The target is a bacterial DUF5615 domain-containing protein.

Target sequence: MRFVADESCDFGIVRELRDAGHDVLAVAELAPGTEDSTVIERAIDERRVLLTEDKEFGRLVFASGGTASPVIFIRYPAGARGRLAVDVCAFVIANEAAIAQSFATLTPGRARISRLPV

Starting antibody Fv, numbered sequentially along each chain: VH: QVQLVQSGAEVKKPGASVKVSCKASGYTFTDYNIHWVRQAPGQGLEWIGYIVAGNGYTYYNQKFKNRVTMTRDTSTSTAYMELSRLRSEDTAVYYCARTPPWLPFNEPAIDIWGQGTTLTVSS VL: DIQMTQSPSSLSASVGDRVTITCKASQSVSQFFSSYLNWYQQKPGKAPKLLIYAASNLQSGVPSRFSGSGSGTDFTLTISPVQAEDFATYYCQQDLSAPDTFGAGTKLELK

A model of the two together, with the target as the first chain:
Amino acid sequence: MRFVADESCDFGIVRELRDAGHDVLAVAELAPGTEDSTVIERAIDERRVLLTEDKEFGRLVFASGGTASPVIFIRYPAGARGRLAVDVCAFVIANEAAIAQSFATLTPGRARISRLPV
Amino acid sequence: QVQLVQSGAEVKKPGASVKVSCKASGYTFTDYNIHWVRQAPGQGLEWIGYIVAGNGYTYYNQKFKNRVTMTRDTSTSTAYMELSRLRSEDTAVYYCARTPPWLPFNEPAIDIWGQGTTLTVSS
Amino acid sequence: DIQMTQSPSSLSASVGDRVTITCKASQSVSQFFSSYLNWYQQKPGKAPKLLIYAASNLQSGVPSRFSGSGSGTDFTLTISPVQAEDFATYYCQQDLSAPDTFGAGTKLELK
């Protein structure tokens, strides 16, 4: 799959997904000052799933006029972060088709997968 | 039919350990999480943690993380919870219950509960 | 941890009544498209039974006299009309943030 990871996203996730053969655009590797709106537009234009741990960034994606990109919103507590990259990768493998149509919230061992508006 | 059948009642002394089993039938065990929840006499429900049956990942309520171990045996479709260094306040009914971990377009709520296993801890 | 406060702790009702049970979370349990709030019924000596998931969705096999509403921090379970088999203890539960937490319960008793 194709992803964009915003600057909030743990870089271990980026490495694990790339090692699994996914195309991951990491905002942390872009020039400083890349705006959220630019990241969102690129996700839409390139048909990338947005990876983020930032609740406000996830909310912004939905406010972008009903053409929201698919999102994996990650909510992991500090004590569970040792499994985060492995868990994200396993989640992607198990749910690839559903992720492409959804806003997903991922917590340790759980996910809630909501269909995107129209 | 979908069901979770738990092992029988246990009586233990303080300082001992207990291991409760939860056998699943009527569904694909490895597709679901198994939660453990307890209820002290006359009290409400307290979440202990869960295990992902498919890969063995566990997440424990921090209150119990030094005393609880959850395991499963996929060949027998059975989940286990072991609680160590028992105290009298561990006297409760212990339930196993299931949720789906990554269910597309559905809400992951606890839908099926075991019958409960009574643990009495007394000297 | 998210604390769940139920009220009342108990109430009495007659068959045919409308009863309302409330649940308040210490912080919002609603996020984006969903509320992470479930309701359970428990009878003495029995395991809990799921009634309502995601604040307002009726679990399969649960009678339509049960309904759930609310969002954010404030949620309500309504039973109307109360039937003889509805005398039990009711628990709300949040599953947004681990540890999952339950309200202390509301006991519905025959008047």

All structures and effects of sequence changes described here are computed predictions, not measurements.

Round 1 makes the swaps H:Y57F, H:F105Y, H:E107I and L:F33G (H: and L: mark the binder's heavy and light chains, and target residues have no prefix). Beforehand, H:Y57 rests against R83 and P108, H:F105 contacts A98 and I113 through R115, H:E107 forms a salt bridge with R112, and L:F33 touches F62, F103, S114 and P117.

Now, when it comes to these swaps, predicted binding gets worse. The variant has no reliable placement, so the cause is unclear, though losing a charge and an aromatic ring could both matter. The starting design remains the reference, meaning the best so far.

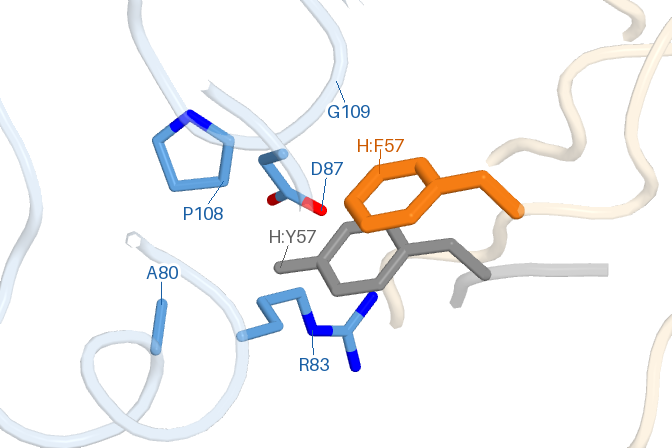
H:Y57F near R83 and P108, with the old side chain in gray, the new one in orange and target residues in blue. Dashes in these pictures mark polar contacts in a single prediction; the text goes by what most predictions agree on, which may be fewer bonds.

Round 2 pairs H:V52I with H:P101D. H:V52 only grazes G109, while H:P101 makes a backbone-to-backbone hydrogen bond with A111. Basically, the pair pushes predicted binding downward. The modelled complex is too uncertain to show why, and neither swap is kept.

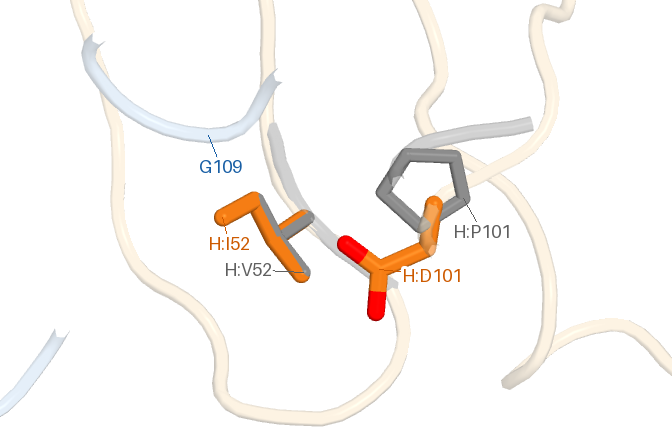
H:P101D and H:V52I near G109, with the variant laid onto the earlier design's pose.

Round 3 tries H:Y50P and H:E107D. H:Y50 hydrogen-bonds to the backbone of P108 and leans on R110, and H:E107 pairs with R112. For binding to the target, the combination is predicted to be detrimental, so the reference stands. No dependable pose emerges, but proline cannot supply tyrosine's hydroxyl, and the shorter aspartate may struggle to reach R112.

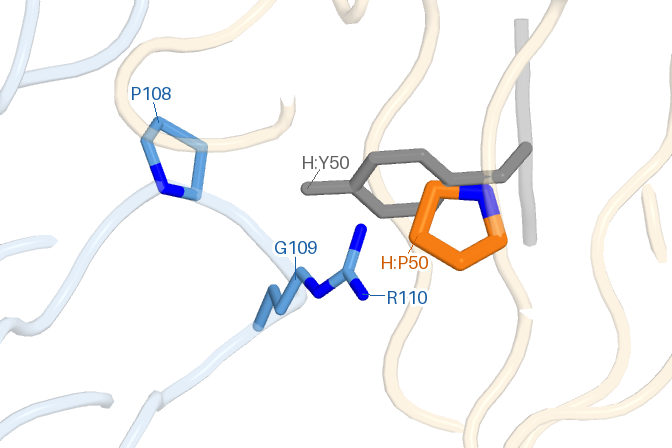
H:Y50P beside P108, G109 and R110.

Round 4 brings L:Q31L and L:L96D. L:Q31, in CDR-L1, just brushes K55, F73, R75 and T105. L:L96, in CDR-L3, lies against R75 and hydrogen-bonds to it through its own backbone.

Once these swaps are made, the binder is expected to grip the target more tightly than the reference does. L:L31 settles against K55, F73 and R75, and L:D96 forms a salt bridge with R75. Leucine plausibly suits the ring of F73 and the hydrocarbon stems of the basic residues, while a small polar side chain suits the tip of R75. Either could be responsible, and both enter the reference.

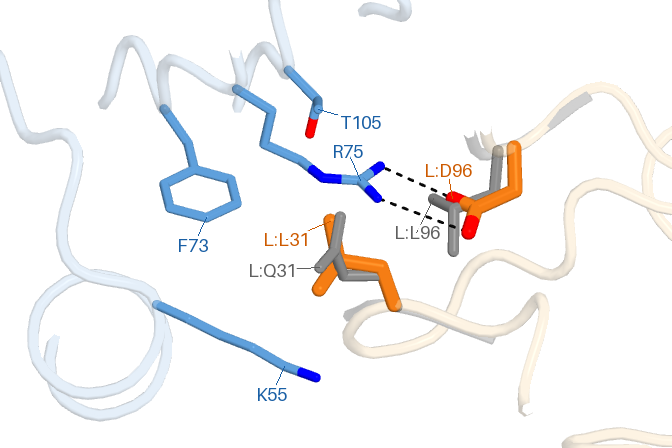
L:Q31L and L:L96D with K55, F73, R75 and T105.

Round 5 tests H:Y57F and H:F105Y. In the reference, H:Y57 touches R83, and H:F105 sits against A98 and R115, with its backbone hydrogen-bonded to that of I113.

If the binder undergoes these swaps, its complex is predicted to form less readily, so both are dropped. H:F57 touches R83 and P108, while H:Y105 contacts I113 and R115 but loses A98 and the backbone bond. H:L103 also loses its backbone bond with A111. The added hydroxyl may unsettle CDR-H3, though its effect is not isolated.

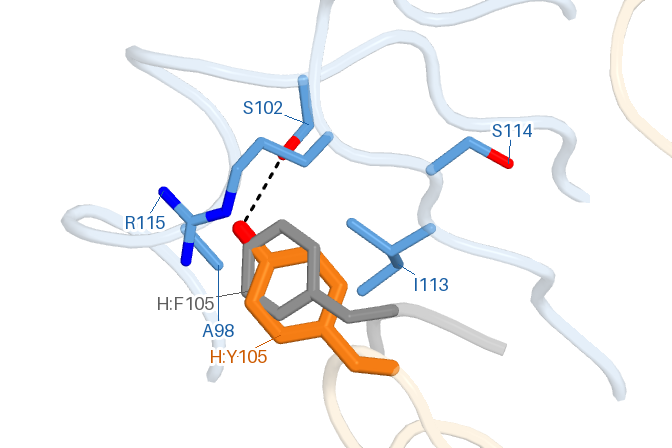
H:F105Y among A98, I113, S114 and R115.

Round 6 combines H:P101T and L:A98L. H:P101 has its backbone bond with A111, and L:A98 makes no lasting contact. Were the binder to take on both, the predicted result would be an improvement in binding. H:T101 keeps the bond, L:L98 reaches P108, and elsewhere H:Y57 regains P108 and H:P108 meets R112. Extra nonpolar cover on the target's proline may help, as may a less constrained CDR-H3. Both swaps carry forward.

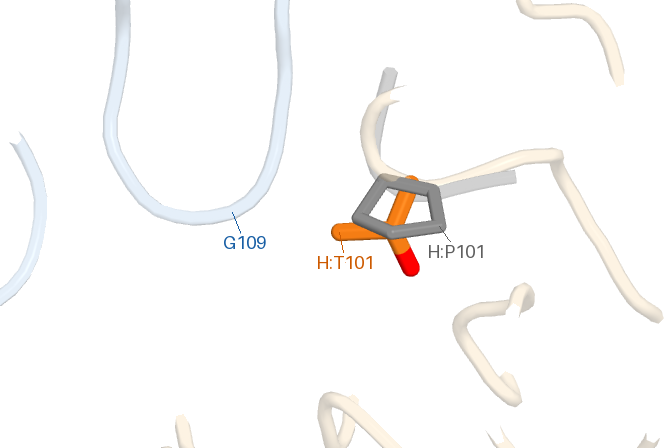
H:P101T next to G109.

Round 7 makes L:F32Y and L:Y36E in CDR-L1. L:F32 nestles among G58, R59, F62, F73 and F103, and L:Y36 lies against R112.

Now, when it comes to this pair, modelled binding gets worse, and the reference is unchanged. L:Y32 hydrogen-bonds to the backbones of K55 and R59 but leaves F62 and F73. L:E36 adds a salt bridge with R112, and L:L31 slips off R75. The new polar bonds may not repay the cost of stripping water from those groups.

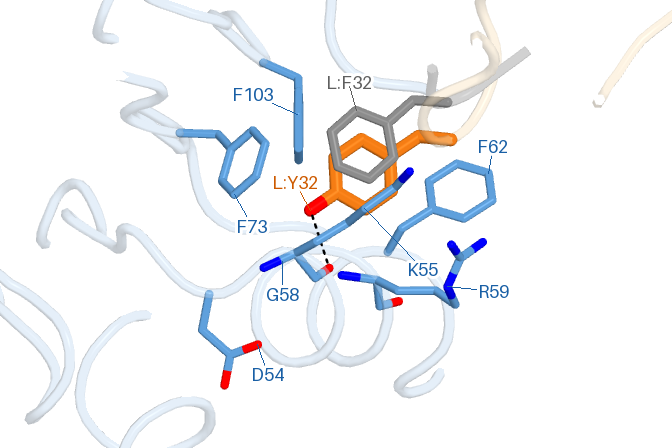
L:F32Y with K55, G58, R59, F62, F73 and F103.

Round 8 introduces H:Y57F, H:Y59W, H:T99D and L:S34E. In CDR-H2, H:Y57 contacts R83 and P108, and H:Y59 skims P77. Neither H:T99 nor L:S34 touches the target consistently.

Basically, this set pushes predicted binding upward and becomes the reference. H:F57 adds A80, H:W59 covers P77 and G79, H:D99 forms a salt bridge with R110, and L:E34 hydrogen-bonds to S114. H:W102 gains hydrogen bonds to the backbones of T107 and R110, although H:T101 loses its bond to A111 and L:D95 its backbone bonds to R110 and R112. A broader ring and better charge matching are plausible reasons, but no single swap can take the credit.

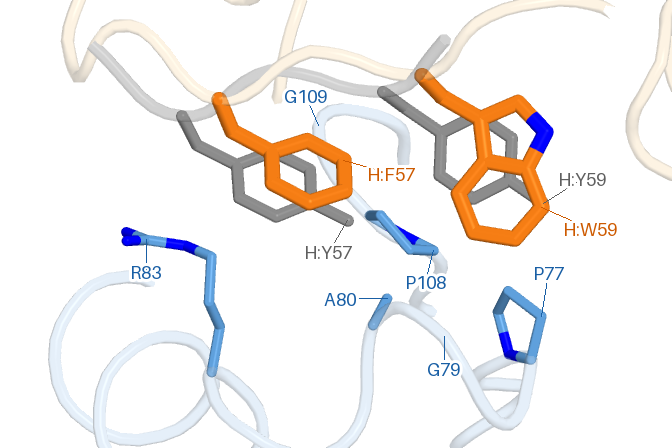
H:Y57F and H:Y59W near P77, G79, A80, R83 and P108.

Round 9 applies H:T101L, H:W102F, L:L31G and L:D96Y. H:T101 hydrogen-bonds to the backbone of G109, and H:W102 sits among D87, A90, F91, L106 and G109 through A111. L:L31 touches K55, F73 and R75, and L:D96 pairs with R75.

For binding to the target, the set is predicted to be strongly detrimental, and it is discarded. The variant cannot be placed with confidence, but shrinking well-packed side chains while removing polar partners probably weakens the hold of both chains.

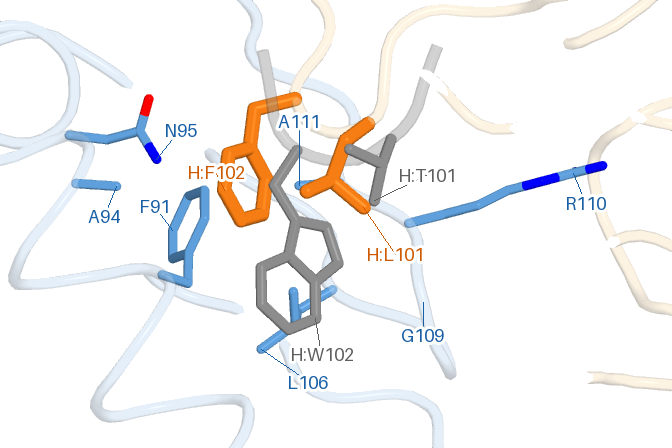
H:W102F and H:T101L with F91, L106, G109, R110 and A111.

Round 10 makes L:L31F and L:D96S, replacing the leucine on K55, F73 and R75 and the aspartate paired with R75. Once they are made, the binder is expected to grip about as tightly as the reference, which stays in place. L:F31 contacts F73 and R75, L:S96 and L:S97 hydrogen-bond to R75, and L:E34 gains a salt bridge with R112. The salt bridge to R75 thus seems replaceable, at least when other contacts compensate.

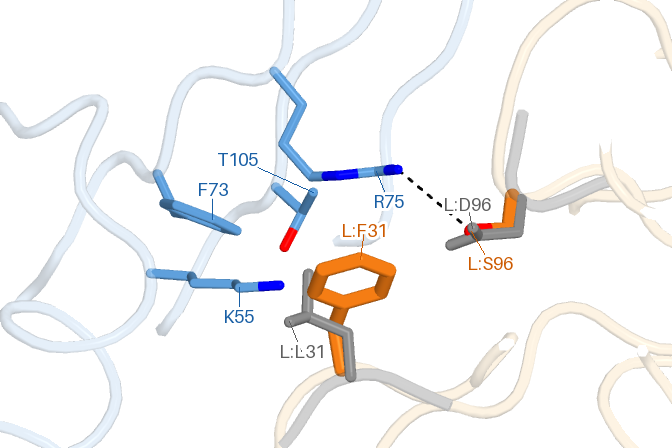
L:L31F and L:D96S beside K55, F73, R75 and T105.

Round 11 groups H:N33D, H:D99T, H:P100A and L:L31Q. H:N33 hydrogen-bonds to the backbone of G109, which H:P100 grazes. H:D99 pairs with R110, and L:L31 rests on K55, F73 and R75.

If the binder undergoes these swaps, its complex is predicted to form far less readily, so none is kept. H:D33 picks up a salt bridge with R110, but H:T99 hardly reaches that arginine, H:A100 makes no stable contact and L:Q31 loses K55. H:W102 also loses its bonds to T107 and R110. Relocating the negative charge apparently cannot offset these losses.

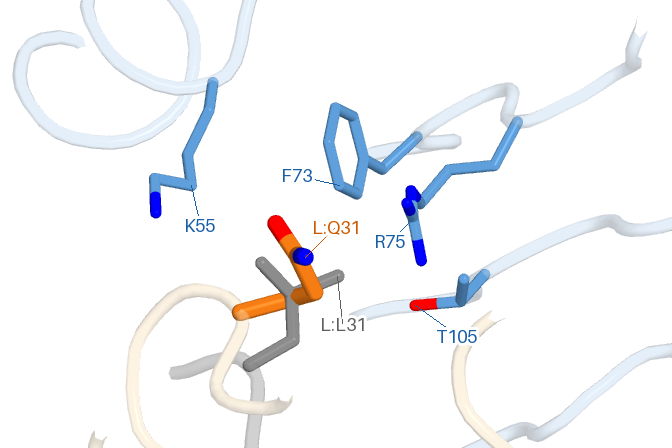
L:L31Q near K55, F73, R75 and T105.

Round 12 tries H:W102Q and L:F32Y. The tryptophan spans the surface from the helix carrying F91 to L106 and A111, and the phenylalanine contacts G58, R59, F62, F73 and F103.

Were the binder to take on both, the predicted result would be a loss of binding, so the reference holds. H:Q102 retains only F91 and A111. This time L:Y32 keeps its neighbors and adds hydrogen bonds to the backbones of G58 and R59, making the missing tryptophan ring the likelier cause.

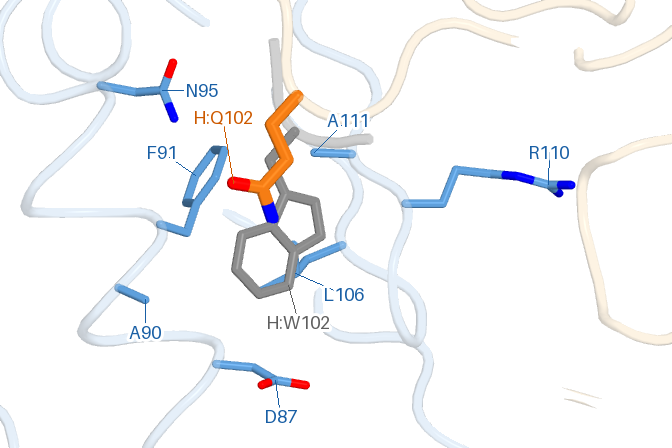
H:W102Q among D87, A90, F91, L106 and A111.

Round 13 changes CDR-H3 with H:P100H and H:P104N. H:P100 lightly touches G109, and H:P104 rests on A98. Now, with these swaps, predicted binding gets worse, and the prolines stay. H:H100 still only grazes G109, H:N104 has no persistent contact, and H:W102 loses its bonds to T107 and R110. The prolines may hold the loop in a shape that positions the tryptophan.

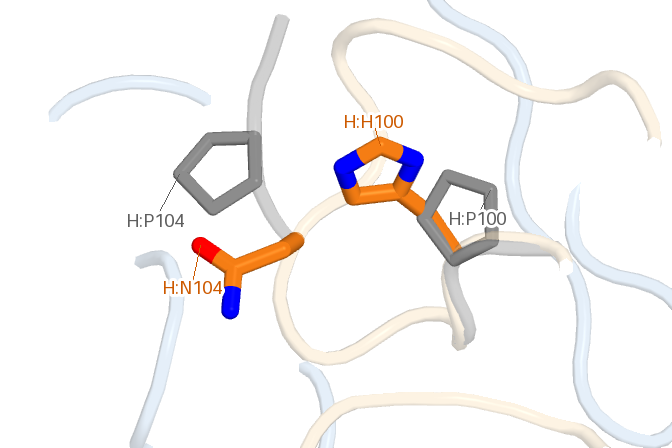
H:P104N and H:P100H, with the old binder laid onto the new pose and no target residue close enough to draw.

Round 14 makes H:N33D, H:F57Y, L:Q59E and L:D96Y. H:N33 bonds to the backbone of G109, H:F57 touches A80, R83 and P108, L:Q59 has no regular contact, and L:D96 pairs with R75. For predicted binding, the set is strongly detrimental, and it is left behind. Without a trustworthy pose the cause stays open, although H:N33D and L:D96Y each appear in an earlier large loss too.

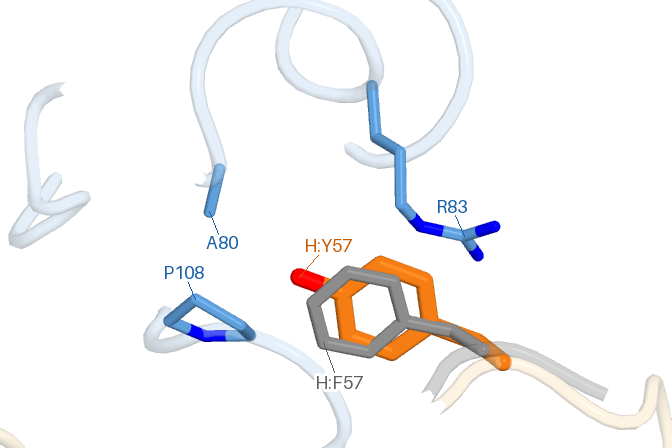
H:F57Y beside A80, R83 and P108.

Round 15 pairs H:T101D with L:L31Q. H:T101 hydrogen-bonds to the backbone of G109, and L:L31 lies against K55, F73 and R75.

Once these swaps are made, the binder is expected to grip far more loosely than the reference, so neither is adopted. H:D101 merely brushes G109, L:Q31 keeps only K55, and H:W102 again loses its bonds to T107 and R110. Aspartate lacks threonine's hydrogen-bond donor and glutamine is more polar than leucine, so both may contribute.

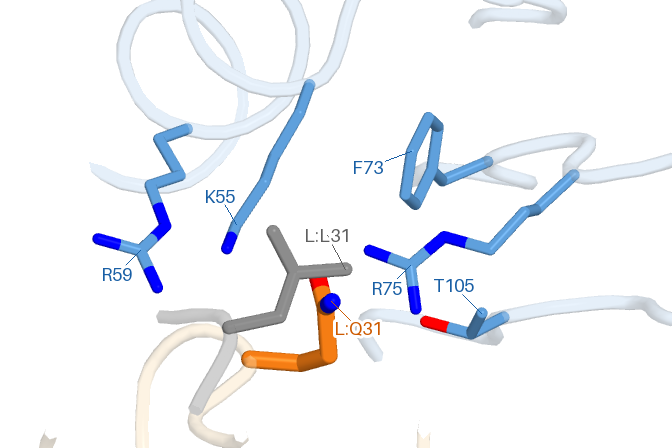
L:L31Q with K55, R59, F73, R75 and T105.

The best design overall comes from round 8 and is predicted to bind far better than the start, with moderate confidence in its modelled interface. It carries H:Y57F, H:Y59W, H:T99D, H:P101T, L:Q31L, L:S34E, L:L96D and L:A98L.

Final sequence: VH: QVQLVQSGAEVKKPGASVKVSCKASGYTFTDYNIHWVRQAPGQGLEWIGYIVAGNGFTWYNQKFKNRVTMTRDTSTSTAYMELSRLRSEDTAVYYCARDPTWLPFNEPAIDIWGQGTTLTVSS VL: DIQMTQSPSSLSASVGDRVTITCKASQSVSLFFESYLNWYQQKPGKAPKLLIYAASNLQSGVPSRFSGSGSGTDFTLTISPVQAEDFATYYCQQDDSLPDTFGAGTKLELK

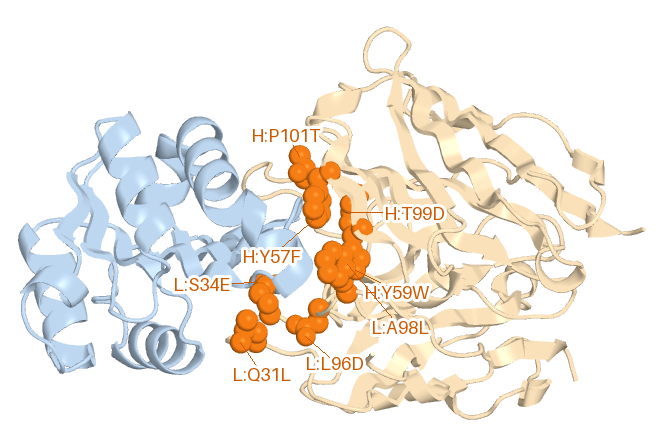
The whole final complex, with the target in pale blue, the binder in pale orange and side chains that differ from the start as orange spheres.

So what does this target want? The predictions favor nonpolar packing from both chains. On the heavy chain, that means tryptophan at H:102 against F91 and L106, phenylalanine at H:105 by A98 and I113, and aromatic rings at H:57 and H:59 near P108 and P77. On the light chain, it means phenylalanine at L:32 among F62, F73 and F103, and leucine or phenylalanine at L:31.

They also favor partners for the target's arginines: acids at H:99 and L:100 for R110, an acid at L:95 for R112, and aspartate or serine at L:96 for R75. H:N33, H:Y50 and H:T101 supply hydrogen bonds to the backbone of P108 and G109.

The predictions argue against shrinking H:W102, replacing the prolines at H:100 and H:104, adding hydroxyls to L:F32 or H:F105, and placing aspartate at H:33 or H:101, glutamine at L:31 or tyrosine at L:96. Every swap is tested alongside others, so these preferences are firmer for the combinations than for any one residue.